# Binder substitutions against a Thermogutta J domain-containing protein

Target, J domain-containing protein from Thermogutta sp.: MRMPFGRYRGLPLSSVPESYLCWLLDNADLSPTLERAVSERLGIEDLKRERRQLEAECQALAYERARLAAGKANVRPKIDDALIGRWYRELAKRFHPDHGGSHEGMKAVNEARDLLLEIVNGG

Starting minibinder: SSNADMLKSAIRKTIKVVSAPEARRELERLLRALEESKEPGGRVSDAELDRAFAVHERVVEYEIRKGMTQKAFAHLIALRLLLKMIAAQ

In silico complex, binder last:
Amino acid sequence: MRMPFGRYRGLPLSSVPESYLCWLLDNADLSPTLERAVSERLGIEDLKRERRQLEAECQALAYERARLAAGKANVRPKIDDALIGRWYRELAKRFHPDHGGSHEGMKAVNEARDLLLEIVNGG
Amino acid sequence: SSNADMLKSAIRKTIKVVSAPEARRELERLLRALEESKEPGGRVSDAELDRAFAVHERVVEYEIRKGMTQKAFAHLIALRLLLKMIAAQ
């Protein structure tokens, strides 16, 4: 889909700055079709940003695990309601409007939390 | 529930809601590989995690090209969070 108006008119949404798309969702009356496309575009960028952060976290964790294995017994906490809540709060901050998040993205984050709780609790 | 059981459950649920045939095929292949895994105690190996993250990235791309639904988006977020939590252990 291409931007139908404004500074970036004619560019594919993938080429429009994320901050501008976030601003549109918060400040402009978008058609339902454009609003959905912008929300989907922003959801991809959120997932890509999380992937890069996770890669860094995995490297740091692998280093920390090697250091701990050399000196201490490893204890791995079980994935439960409390751990899900902790990650949910961190993810929700990224989807907050102050950090360029979208309303559709936040709705999806809430649904994802509920799904994870169902999976962990065997439901 | 073990890490492997939770991951397989999340993948099974995601298969039901994805629209792109390519996404479904990738998730089904990943599911089969996890079902055939020989890891003890329901663990997910680093290699299995790396594969799962790569599959997740491709599935997100396929779904966006097809027109990602709200339900698929929520499931892909849930799957990514689960992968992050397993990796952080």

All structures and binding changes described here were predicted by computation rather than measured.

## E57M and M85F

Introduced into the starting binder, E to M at position 57 and M to F at position 85 produced a loss in predicted binding. E57 had formed a salt bridge with target R51, and M85, on binder helix 4, had nestled among target I79, L83, I84, W87 and L116. The variant could not be placed reliably. A rigid ring may fit that hydrophobic site less well than flexible methionine, although neither substitution was tested alone.

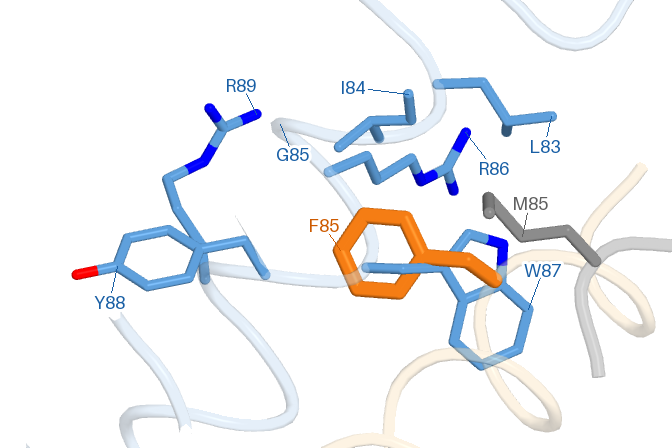
M85F on the earlier pose near target L83, I84 and W87, with the old side chain gray, the new one orange and target residues blue. These views use one predicted model apiece and draw its polar contacts as dashes; the text goes by what most predictions agree on, which may be fewer bonds.

## E57R, V60A, A87E and Q89I

For E to R at position 57, V to A at 60, A to E at 87 and Q to I at 89, predicted binding was lower. The pose became uncertain. Arginine may have repelled target R51, alanine offered less surface to target L47, and isoleucine could not make Q89's side-chain hydrogen bond to the target P77 backbone.

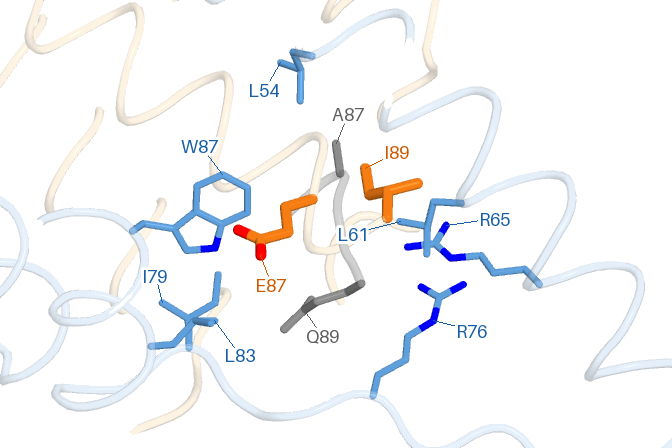
Q89I and A87E on the earlier pose, near target R65, R76 and I79.

## H56V and A87W

Relative to the working design, H to V at position 56 and A to W at 87 gave an equivalent predicted binder. Neither residue at 56 engaged the target consistently. W87 of the binder lay against target L61 and R65, replacing a backbone hydrogen bond to R65, perhaps an even trade. The starting sequence was retained.

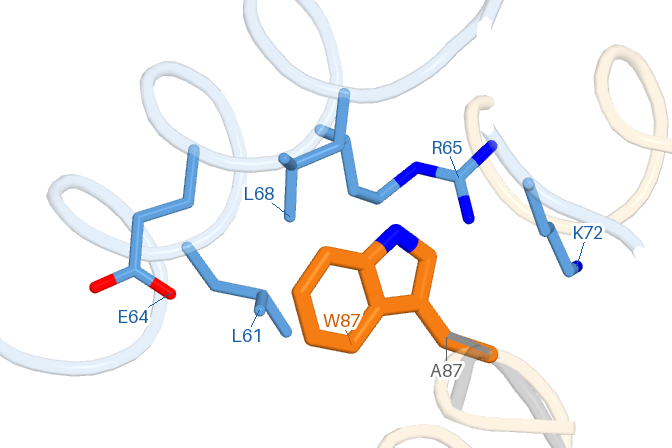
A87W near target L61 and R65, with the old binder laid onto the new pose.

## A78F and A88Y

Substituting A to F at position 78 and A to Y at 88 produced a loss in predicted binding. A78 had fitted against target A112, L115 and L116, and A88 against target L61. No dependable pose emerged, possibly because an aromatic ring needed more room than the close approach of helix 4 allowed.

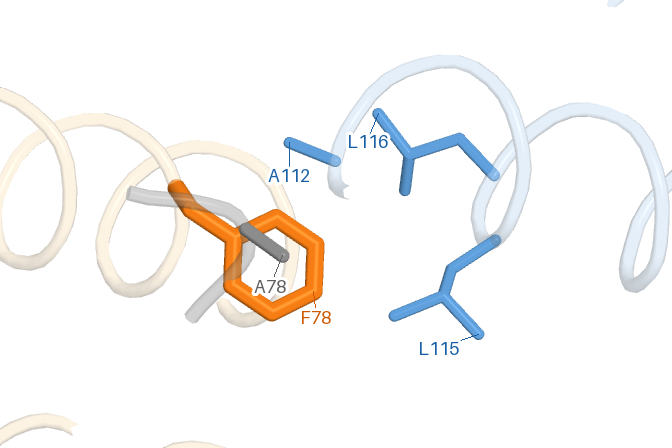
A78F beside target A112, L115 and L116.

## A10Q, D46S, M68G and Q70H

For A to Q at position 10, D to S at 46, M to G at 68 and Q to H at 70, modelled binding was lower. A10 had only grazed target I119, D46 target R65, and Q70 the target helix around E104, while M68 had no lasting contact. These marginal contacts did not explain why the variant lacked a clear pose.

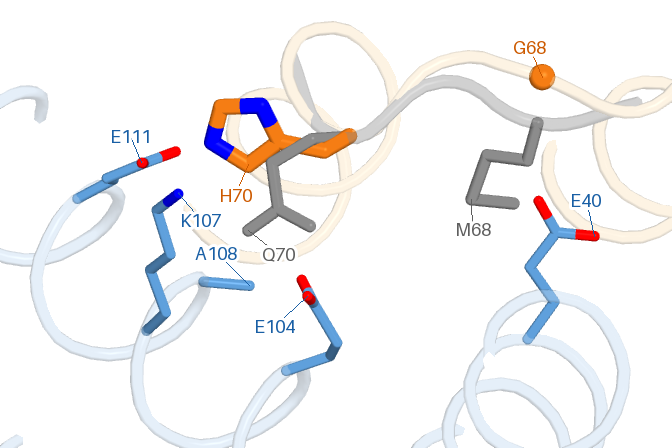
Q70H and M68G on the earlier pose, with target E104, K107, A108 and E111.

## E57D and Q70R

Relative to the working design, E to D at position 57 and Q to R at 70 gave a better predicted binder. The shorter D57 lost the salt bridge to target R51. R70 reached further than glutamine, pairing with target E104 and resting against K107 and A108, which may have outweighed the nearby positive charge of K107. Both substitutions were carried forward.

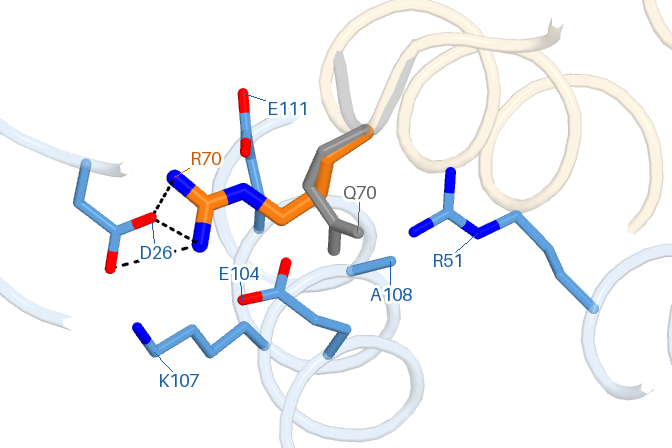
Q70R near target E104, K107 and A108, with the old binder laid onto the new pose.

## V60F and K84E

Introduced together, V to F at position 60 and K to E at 84 produced a gain in predicted binding. V60, on helix 3, had by then no steady partner, whereas F60 lay against target R51, a pairing that suits an aromatic ring. E84 kept lysine's contact with target W87 and added C58. Binder I77 gained target L54, and binder F73 exchanged target F95 for E50, so the benefit may have been distributed. This variant became the working design.

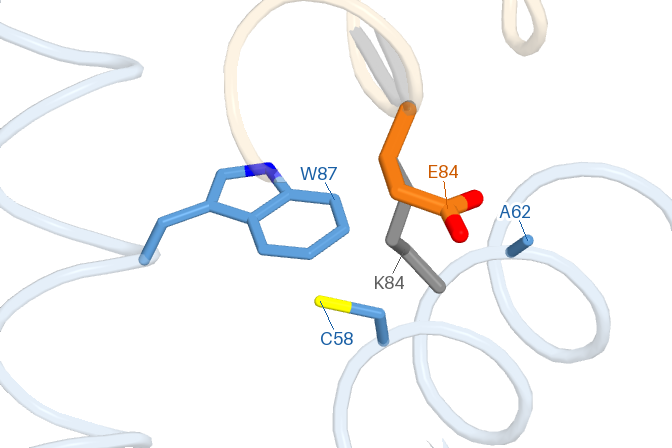
K84E near target C58 and W87, with the old binder laid onto the new pose.

## K13H and D57W

For K to H at position 13 and D to W at 57, predicted binding was much lower. K13, on helix 1, had paired with target E118, touched I119 and hydrogen-bonded to the G123 backbone; H13 touched only L115. D57, which had regained the target R51 salt bridge in the working design, gave way to a ring lying against R51 and E55. The binder shifted, suggesting that the new packing could not replace the charge pairs.

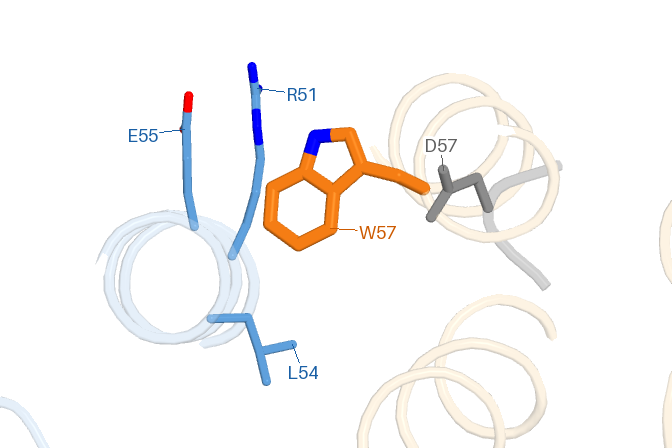
D57W beside target R51, L54 and E55.

## A10L, A74D, A78F and A88F

Relative to the working design, A to L at position 10, A to D at 74, A to F at 78 and A to F at 88 gave a far poorer predicted binder. Its placement was unresolved. A74 had sat against target A108 and E111, where aspartate would bring like charges together. F78 again accompanied a loss, consistent with crowding, though again alongside a ring at position 88.

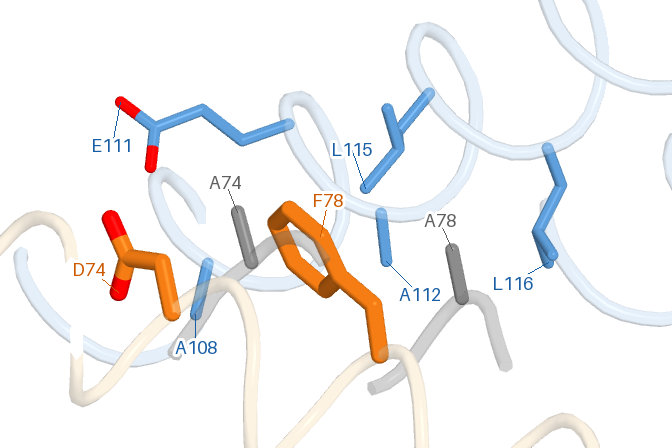
A78F and A74D along target A108, E111, A112 and L115.

## E61L and R80D

Substituting E to L at position 61 and R to D at 80 produced a large loss in predicted binding. E61 had formed a salt bridge with target R51, while R80 had paired with target E55 and touched L54. Neither replacement held a contact, the pose moved, and binder D57 and F60 also left R51. Charge complementarity with this target helix had probably helped to hold that pose.

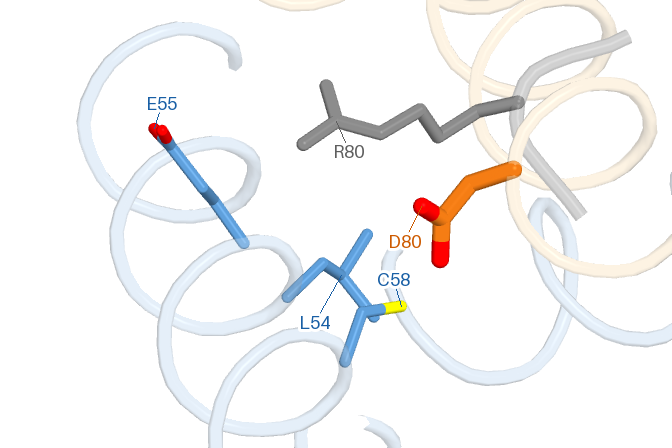
R80D near target L54, E55 and C58.

## F60K, R70I, R80D and A88P

For F to K at position 60, R to I at 70, R to D at 80 and A to P at 88, computed binding was much lower. K60 and D80 each carried the same charge as their predecessor's target partner, R51 and E55 respectively, and both disengaged. I70 touched target E104 and A108 without a salt bridge. P88, a likely helix breaker, lost target R65 and only brushed R76. The binder moved, and D57 and E61 lost their pairing with target R51.

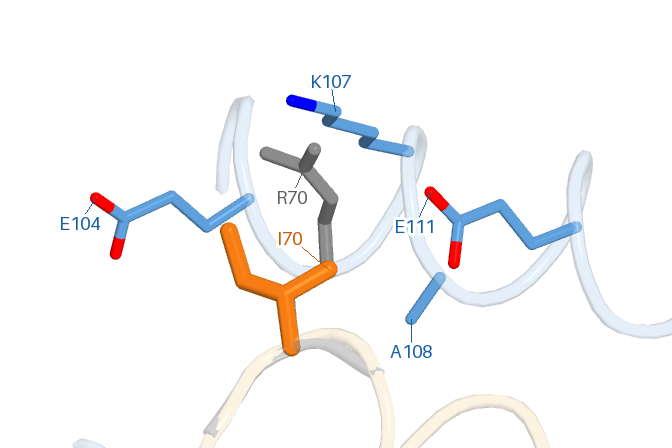
R70I near target E104, K107 and A108, with the old binder laid onto the new pose.

## A10M and F73L

Relative to the working design, A to M at position 10 and F to L at 73 gave an equivalent predicted binder. M10 made fuller contact with target I119, while L73 kept target A108 but lost L47 and E50. Binder I77 also lost target V109. These changes may have offset each other or mattered little, and neither substitution was kept.

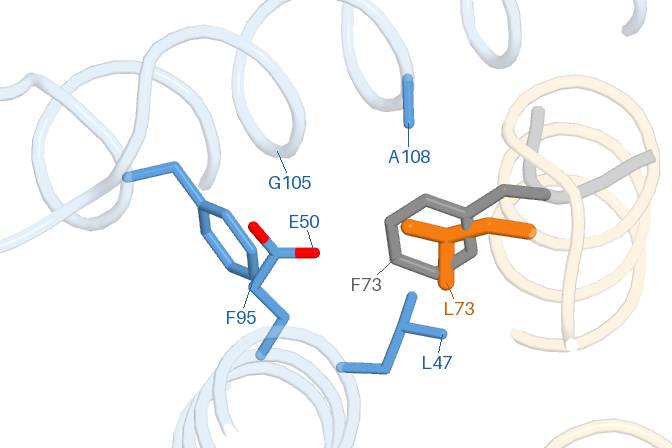
F73L among target L47, E50, F95 and A108.

## K13S and E84N

Introduced into the working design, K to S at position 13 and E to N at 84 produced a loss in predicted binding. Serine, short and uncharged, kept none of lysine's contacts with target E118, I119 and G123. N84 retained target C58 but not W87. Elsewhere, binder E61 lost target R51 and binder I64 lost target K48.

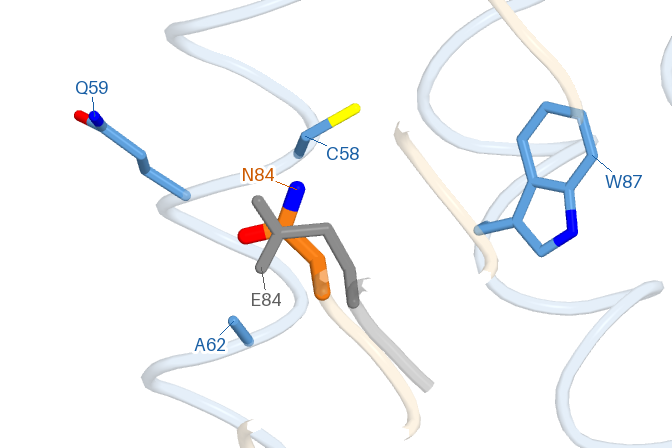
E84N near target C58 and W87.

## K13I, I64E, R70V and H75W

For K to I at position 13, I to E at 64, R to V at 70 and H to W at 75, predicted binding was far lower. No convincing complex was obtained. I13 and V70 could not form the salt bridges to target E118 and E104, E64 replaced hydrophobic contact with target K48, and W75 added bulk beside target L115. Their separate effects remained unknown.

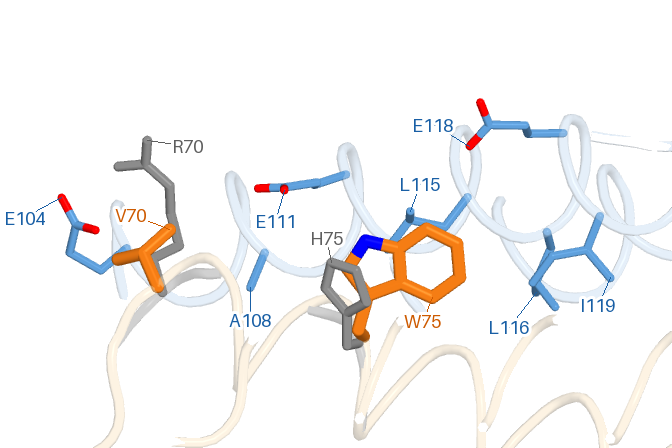
R70V and H75W on the earlier pose, near target E104, A108 and L115.

## F73L and E84D

Relative to the working design, F to L at position 73 and E to D at 84 gave a binder of similar predicted strength. L73 kept target L47 and A108 but lost E50, and D84 kept target C58 but lost W87. Neither was adopted. Contact between position 84 and target W87 thus seemed dispensable, pointing tentatively to K13S in the earlier loss with E84N.

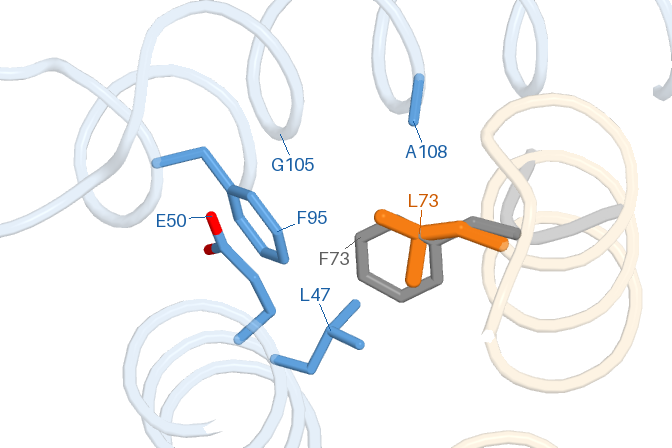
F73L with target L47, E50 and A108.

## R70N, H75Y, L81G and I86V

Substituting R to N at position 70, H to Y at 75, L to G at 81 and I to V at 86 produced a gain in predicted binding. N70 gave up the target E104 salt bridge but removed the positive charge beside K107. Y75 kept histidine's contact with target L115, and V86, like isoleucine, grazed target I79. G81 surrendered leucine's packing against target W87, L91 and L116, while binder I77 gained W87 and lost V109. Removing bulk may have let helix 4 settle differently, but the contacts did not clearly explain the gain. All four substitutions were carried forward.

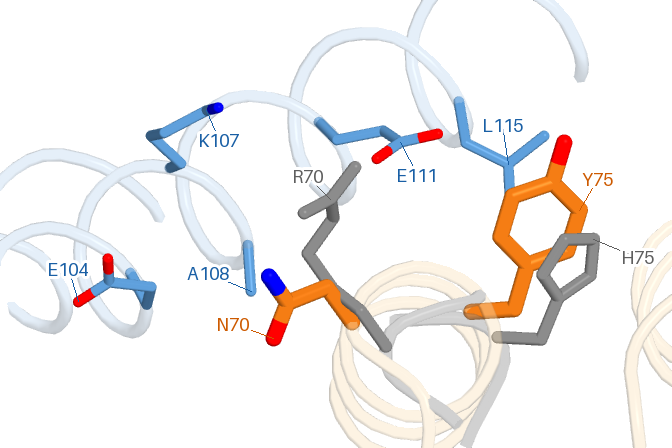
R70N and H75Y near target E104, K107, A108 and L115.

## E61D and I77W

For E to D at position 61 and I to W at 77, modelled binding was much lower. E61 had by then only a faint contact with target R51, and D61 had none. I77 had fitted among target W87, A108 and A112, whereas W77 met L91 and F95 in a displaced pose. The indole was probably too large for the site, and the working design was retained.

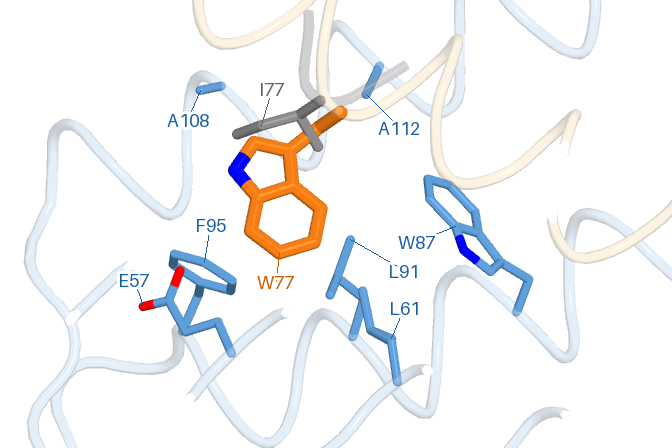
I77W among target W87, L91, F95, A108 and A112.

## The final design and the target's preferences

The best design carried D57, F60, N70, Y75, G81, E84 and V86. It had a confidently modelled interface and was predicted to bind far better than the start.

Final sequence: SSNADMLKSAIRKTIKVVSAPEARRELERLLRALEESKEPGGRVSDAELDRAFAVHDRVFEYEIRKGMTNKAFAYLIALRGLLEMVAAQ

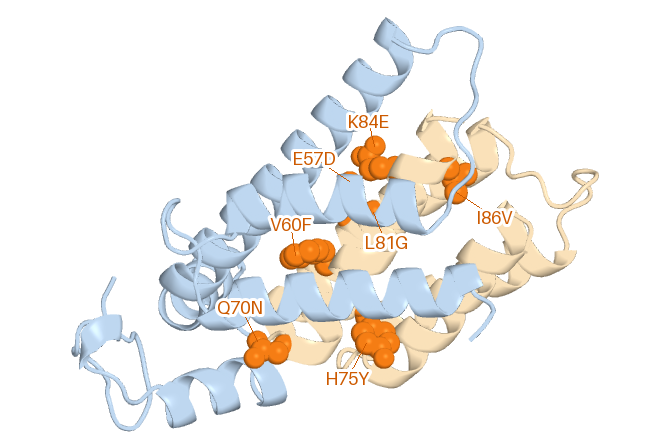
The final complex, with the target pale blue, the binder pale orange and side chains differing from the start as orange spheres.

The predictions favored a largely hydrophobic interface carried by binder helix 4, although no substitution was tested alone. Small alanines at 74 and 78 lay along the target helix from A108 to L116. Medium-sized I77 and flexible M85 met target W87, with M85 also reaching I79, L83 and I84. F73 touched target F95 and A108, though leucine had been tolerated earlier, and Y75 covered target L115. Binder M6 and L82 added nonpolar contact with target I79.

At the edges, the models favored long K13 beside target L115 and I119, and retained K71 paired with target E111 and Q89 hydrogen-bonded to the target P77 backbone. Salt bridges to target R51 and E104 were absent from the final interface and so appeared optional.

The predictions argued against large rings at binder positions 77, 78 and 85, aspartate at 74 or 80, and replacing K13. They favored a close fit of helix 4 over added bulk.